# Tuning a helical minibinder against ribosomal protein bL27

The target is bL27, a protein of the large subunit of the bacterial ribosome. The site in question is a patch of short strands and neighboring loops, approached by a 67-residue minibinder with three helices.

Target sequence: MGRKKQGNGRDSNPKRRGVKVFDGQIVKPGNIIIRQKGTHFVPGPGTYMGSDCTIHAAREGMVVFSTTKGKKLISVVSPTTA

Starting binder: DEEPFRDSIRMARRFSIPYLEYILRRLKERIRELAKDPEDAEQLRFTMRVYREIREIAEEKKRRESQ

Predicted structure:
């Protein structure tokens, strides 16, 4: 308990804010784009979803969020692939 | 080294005009969504900065191609 304040990583890393990537930001393969508890966002081109519903970049590029037919999509676009 | 905004601008200069316009449309729609929720204020500020700079880049490219 004495360690507390961080004795669980919770205090210093409110994972929750594990969303470290904003719309329009550049990411590299493997980077976490968004952590979510369900599938509020689904993976689009250039991304993939892990078993915990976290969406990761599959390639280097710019993160683009979009909504199509009611689905919220996250894509990663790059000058060399686009 | 940890300046995501500058990285975004550096990559944006490498996109073609049609792709920049696509990105601008997506960012504009996203800005409208982010503006609805005060908890998204930090994301909104970042995205608006990127939008403005990308728009300037696209306009500059259009001017150069028309000259």
């Amino acid at each position: 308990m004495g360690r507390k304040k961080q004795g669980n990583g919770r205090d210093s890393n409110p994972k929750r804010r594990g969303v470290k990537v904003f719309d329009g930001q550049i990411v590299k393969p493997g980077n976490i784009i968004i952590r979510q508890k369900g599938t509020h966002f689904v993976p689009g081109p250039g991304t993939y979803m892990g078993s915990d519903c976290t969406i990761h970049a599959a390639r280097e590029g710019m993160v683009v969020f979009s909504t199509t037919k009611g689905k919220k999509l996250i894509s990663v676009v790059s000058p060399t692939t686009a | 080294d940890e300046e995501p905004f500058r990285d975004s601008i550096r990559m944006a200069r490498r996109f073609s005009i049609p792709y920049l316009e696509y990105i601008l449309r997506r960012l504009k729609e996203r800005i409208r969504e982010l503006a609805k929720d005060p908890e998204d204020a930090e994301q909104l500020r970042f995205t608006m900065r990127v939008y403005r700079e990308i728009r300037e880049i696209a306009e500059e490219k259009k001017r150069r191609e028309s000259q």

The site brings together three stretches of the target: F22 to I26, E60 to T67, and the tail from V77 onward. All structures and effects on binding here are a model's predictions, presumably reasonable, but not measurements. Each candidate mutates the running best, which changes only when a candidate beats it. Residues belong to the binder unless marked as the target's.

## 1. Y22→V

Can a small, branched valine replace this tyrosine on helix 2?

Result: Computed binding goes down. Y22 only grazes target V64, yet the valine variant cannot be placed reliably on the target. So light a contact does not explain the loss.

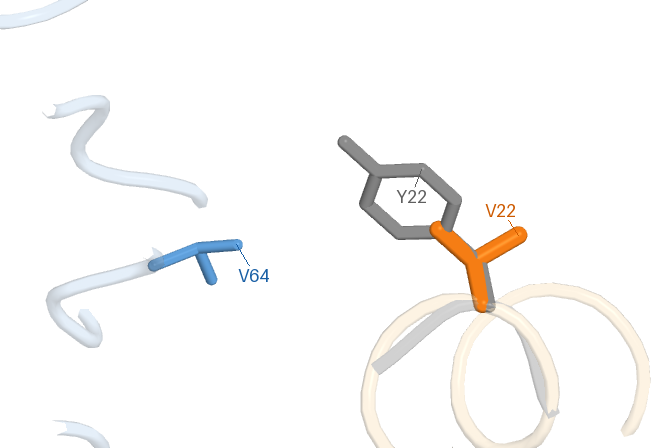
Y22→V overlaid on the earlier pose near target V64, with the old side chain gray, the new one orange and target residues blue. Here and below, any dashes link polar atoms that lie close in one sampled model; the text goes by what most predictions agree on, which may be fewer bonds.

## 2. E33→D + V50→A

What happens when side chains on helices 2 and 3 are both shortened?

Result: The pair is predicted to be tolerated, with no gain, and is not kept. D33 brushes target K72, while position 50 trades a faint contact with target G24 for one with target D23. Q43 gains a hydrogen bond to target D23, perhaps offsetting contacts lost by Y19 and E42.

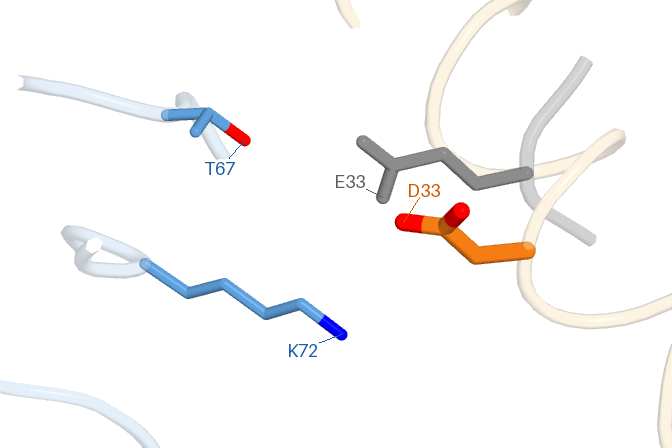
E33→D beside target T67 and K72.

## 3. M11→T + R30→Y

How do a threonine on helix 1 and a tyrosine on helix 2 fare?

Result: The candidate comes out far behind in the prediction. M11 lies against target I26, E60, G61 and P79, while R30 touches target F65 and forms a salt bridge with target D23. The variant has no dependable placement. Lost reach at 11 or lost charge at 30 could be responsible.

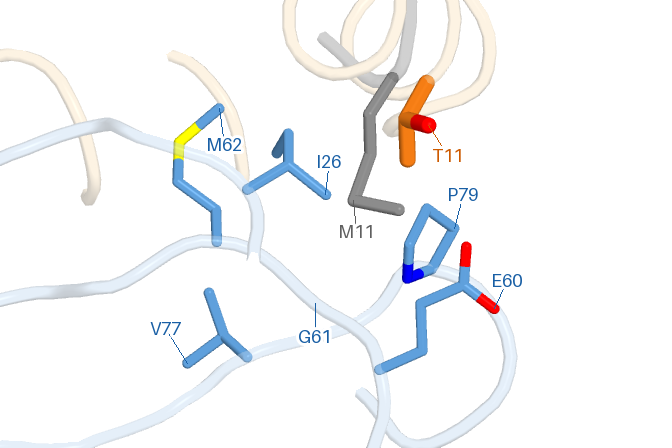
M11→T overlaid on the earlier pose, among target I26, E60, G61, M62, V77 and P79.

## 4. F15→L + R26→H

Can leucine serve in the loop after helix 1, alongside histidine on helix 2?

Result: This is predicted to be highly damaging. The F15 ring rests on target V77, S78 and P79, and R26 on target V64. With both replaced, the binder's position becomes uncertain. The smaller side chains may cover this surface poorly, though their effects cannot be separated.

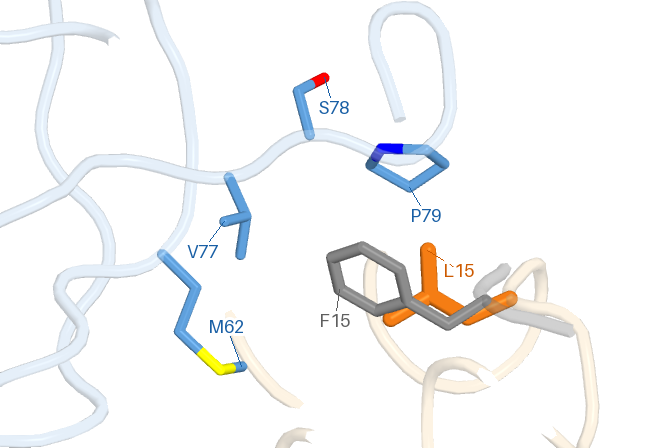
F15→L superimposed on the earlier pose, with target M62, V77, S78 and P79.

## 5. Y19→E

What does a glutamate do in place of the tyrosine early in helix 2?

Result: Computed binding goes up sharply, making this the running best. Y19 touches the target's last residue, A82, and hydrogen-bonds to its backbone. E19 instead lies against target P79 and T80, hydrogen-bonding to both the backbone and side chain of that threonine. F15 also reaches target M62. The target's tail may settle more comfortably without the bulky ring.

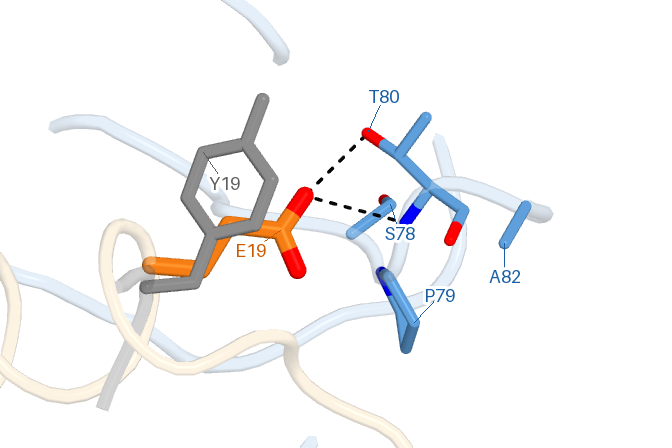
Y19→E with target S78, P79, T80 and A82.

## 6. M11→L + E19→Q

Do two conservative swaps, one removing a charge, make a difference?

Result: The pair is inferior by the score. L11 keeps target I26, G61 and P79 but exchanges target E60 for M62. Q19 gives up the bonds to target T80 for one to the backbone of target S78, and D7 leaves target I26. Either mutation could carry the cost.

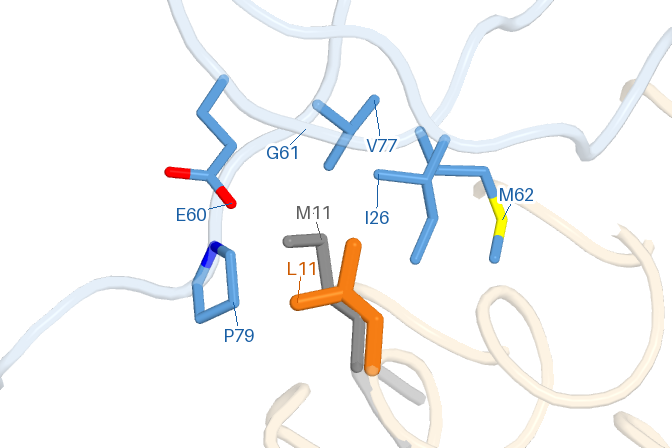
M11→L among target I26, E60, G61, M62, V77 and P79.

## 7. M11→I + E33→D

What about isoleucine at 11, paired with the shorter acid at 33?

Result: The combination is computed to be unfavorable. I11 retains target I26 and P79 but misses target E60 and G61, while D33 only skims target T67. Since E33→D was part of a tolerated pair earlier, isoleucine's shorter reach is the likelier cause.

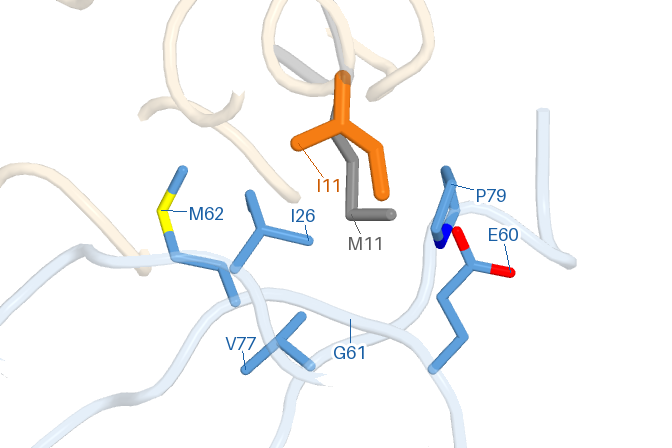
M11→I facing target I26, E60, G61, M62, V77 and P79.

## 8. M11→R

Can arginine, long and flexible but charged, stand in for methionine?

Result: Computed binding goes down steeply. No convincing arrangement of the complex remains. Although the target's acidic E60 is nearby, the space between target I26 and P79 probably suits a nonpolar chain better than a charged group that must shed water.

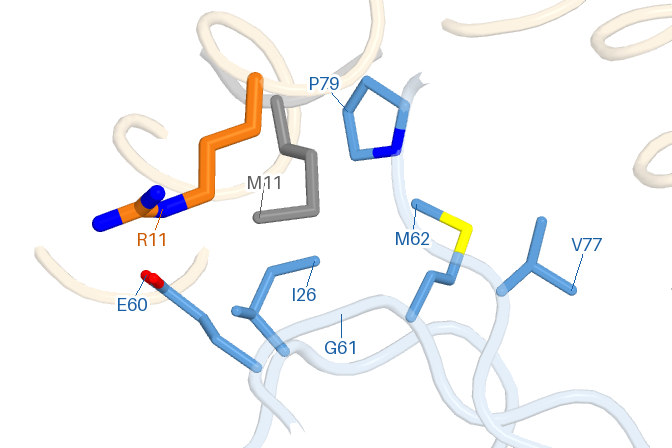
M11→R overlaid on the earlier pose, with target I26, E60, G61, M62, V77 and P79.

## 9. R14→E + T47→N

What follows from reversing a charge on helix 1 and adding an amide on helix 3?

Result: This candidate is far inferior by the score. E14 still touches target P79. N47 hydrogen-bonds to the side chain of target D23, where threonine bonds to its backbone. M11 loses target E60, and I23 loses target V77. These modest shifts do not fully explain so large a drop.

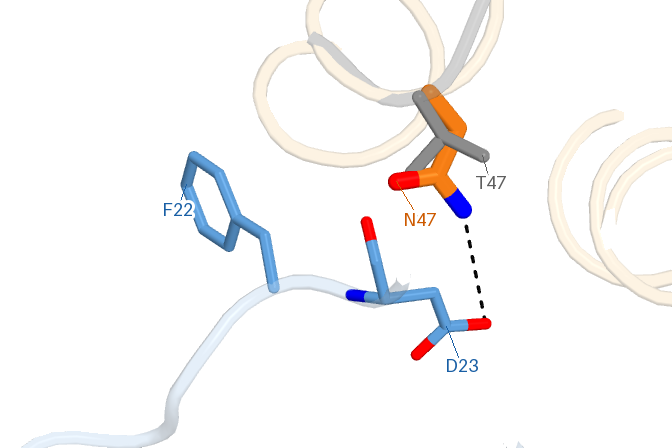
T47→N next to target F22 and D23.

## 10. R26→K + I54→M

Does it matter if helix 2 gets a different positive residue and helix 3 a different nonpolar one?

Result: The pair is predicted to be advantageous and joins the running best. As before, position 26 meets target V64 and S66, and position 54 meets target M62. The new contact is between I23 and target V64, suggesting that one or both replacements let the nonpolar surfaces fit more closely.

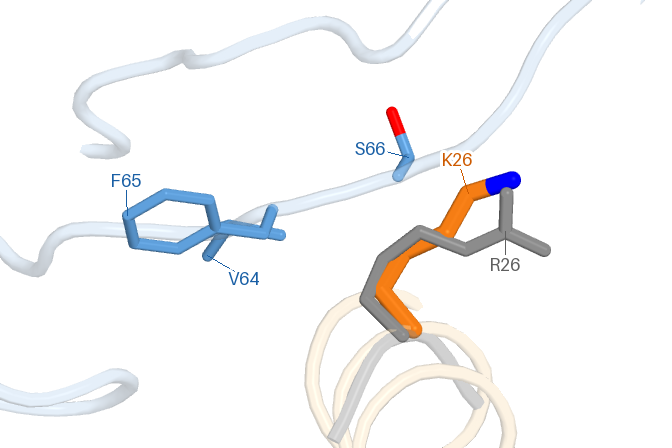
R26→K alongside target V64, F65 and S66.

## 11. T47→L

Can leucine replace a hydrogen-bonding threonine on helix 3?

Result: Computed binding is about level, so the running best stands. L47 still leans on target D23 but cannot bond to its backbone, and I23 loses target M62. That hydrogen bond appears dispensable.

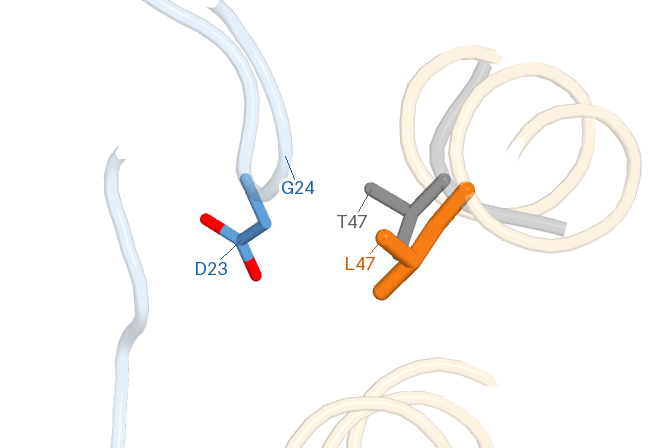
T47→L with target D23 and G24.

## 12. D7→A + T47→L

What if the same leucine comes with an alanine on helix 1?

Result: This too is predicted to be tolerated, and is not carried forward. A7 touches target I26 just as aspartate does, and L47 again rests on target D23. The charge at 7 seems to contribute little.

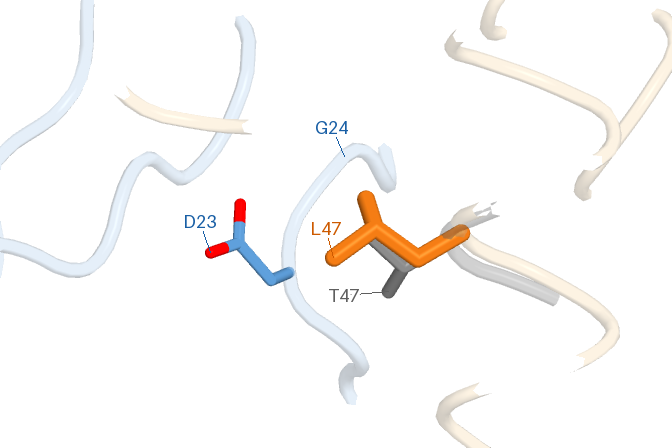
T47→L in this candidate, near target D23 and G24.

## 13. E19→L

How does a nonpolar side chain fare beside the target's tail?

Result: The prediction is roughly a tie, and E19 stays. Leucine loses the hydrogen bonds to target T80 and settles against target V77, which F15 no longer touches. Nonpolar contact may substitute for those bonds, or the earlier gain may have come largely from removing tyrosine.

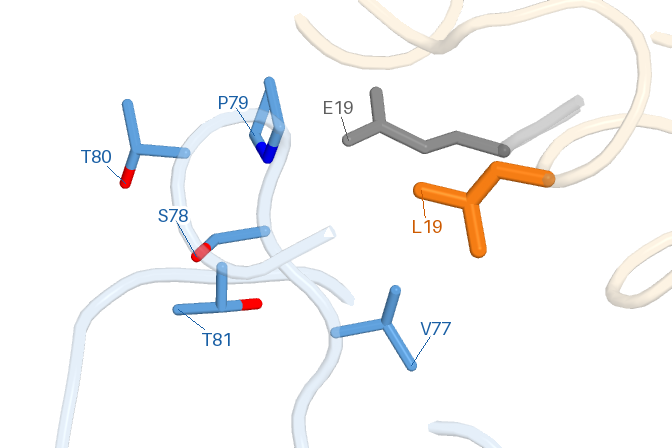
E19→L along the target stretch from V77 to T81.

## 14. L27→Q + T47→L

What happens when helix 2 trades a leucine for glutamine while helix 3 gains a leucine?

Result: The candidate comes out ahead in the prediction, and both mutations are kept. L27 grazes target D23 and G24, whereas Q27 grazes target G24 and M62. L47 stays against target D23, F46 gains target G24, and R30 loses its salt bridge to target D23. Because T47→L alone is neutral, the gain seems to need Q27, possibly together with L47, though its faint contacts do not show why.

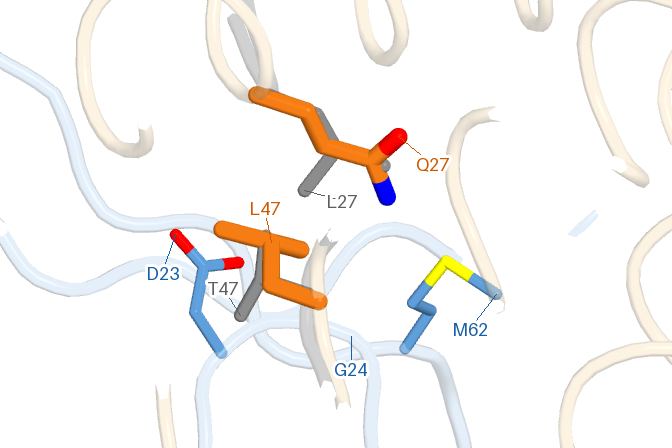
L27→Q and T47→L around target D23, G24 and M62.

## 15. R14→Q + F15→I

Can two neighbors at the end of helix 1 become smaller?

Result: The change is computed to be strongly unfavorable. In the running best, R14 touches target P79 and F15 spans target M62, V77, S78 and P79. The variant finds no trustworthy placement. Losing the broad ring is a plausible cause, but losing arginine may matter too.

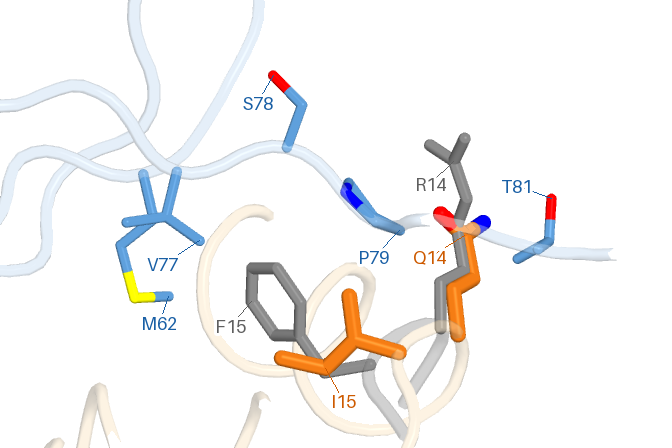
R14→Q and F15→I overlaid on the earlier pose, with target M62, V77, S78, P79 and T81.

## 16. M11→Q + L47→R

What do a polar residue at 11 and a positive charge facing target D23 bring?

Result: Computed binding falls a long way. R47 forms a salt bridge with target D23, but Q11 keeps only target I26 of methionine's partners. D7 loses target I26 and F46 loses target Q25, while Y22 gains target V77. The poorer fit at 11 may outweigh the new ion pair, although arginine could itself be disruptive.

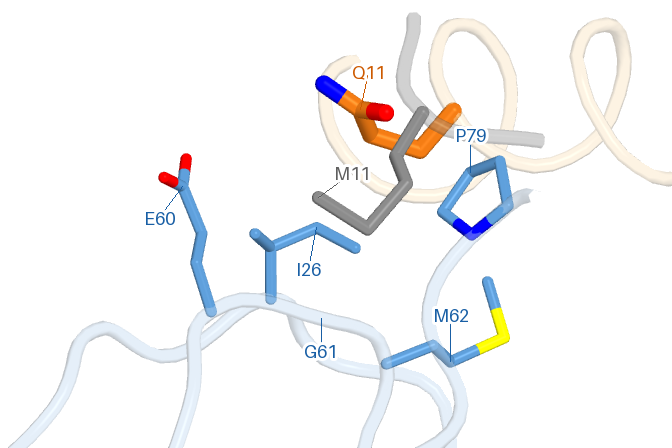
M11→Q among target I26, E60, G61, M62 and P79.

## The final design

The overall best is candidate 14, carrying Y19→E + R26→K + L27→Q + T47→L + I54→M. It comes out far ahead of the start in the prediction, with a confidently modelled interface.

Final binder: DEEPFRDSIRMARRFSIPELEYILRKQKERIRELAKDPEDAEQLRFLMRVYREMREIAEEKKRRESQ

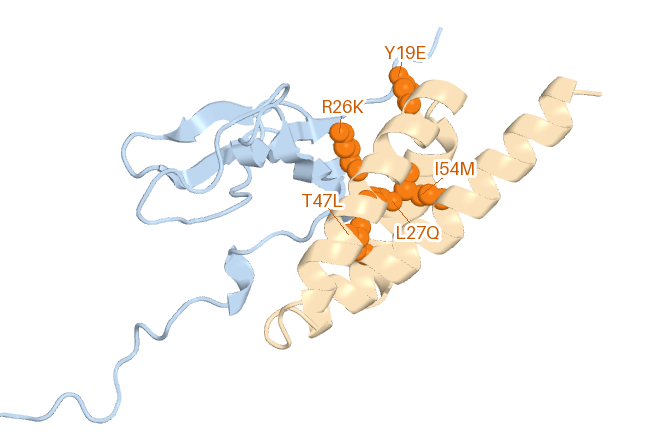
The final complex, with the target pale blue, the binder pale orange and side chains that differ from the start as orange spheres.

## What this target wants from a binder

The predictions favor nonpolar coverage of target I26, M62, V64, V77 and P79. Position 11 does best with methionine's unbranched, uncharged chain: every candidate replacing it falls behind, though only arginine is tested alone. The aromatic F15 and its neighbor R14 also look worth keeping, on evidence from paired mutations. I23, K26 and M54 cover the target strand from M62 to S66, while F46 lies over target F22, G24 and Q25, and S8 hydrogen-bonds to the backbone of target G24.

Beside the target's tail, the predictions favor glutamate over tyrosine at 19, with leucine about as good as glutamate. They also favor glutamine at 27 paired with leucine at 47. Hydrogen bonds and salt bridges to target D23 appear optional. Avoid putting a charge at 11, and be wary of shrinking the side chains around target P79 or giving up their close fit for a polar contact elsewhere.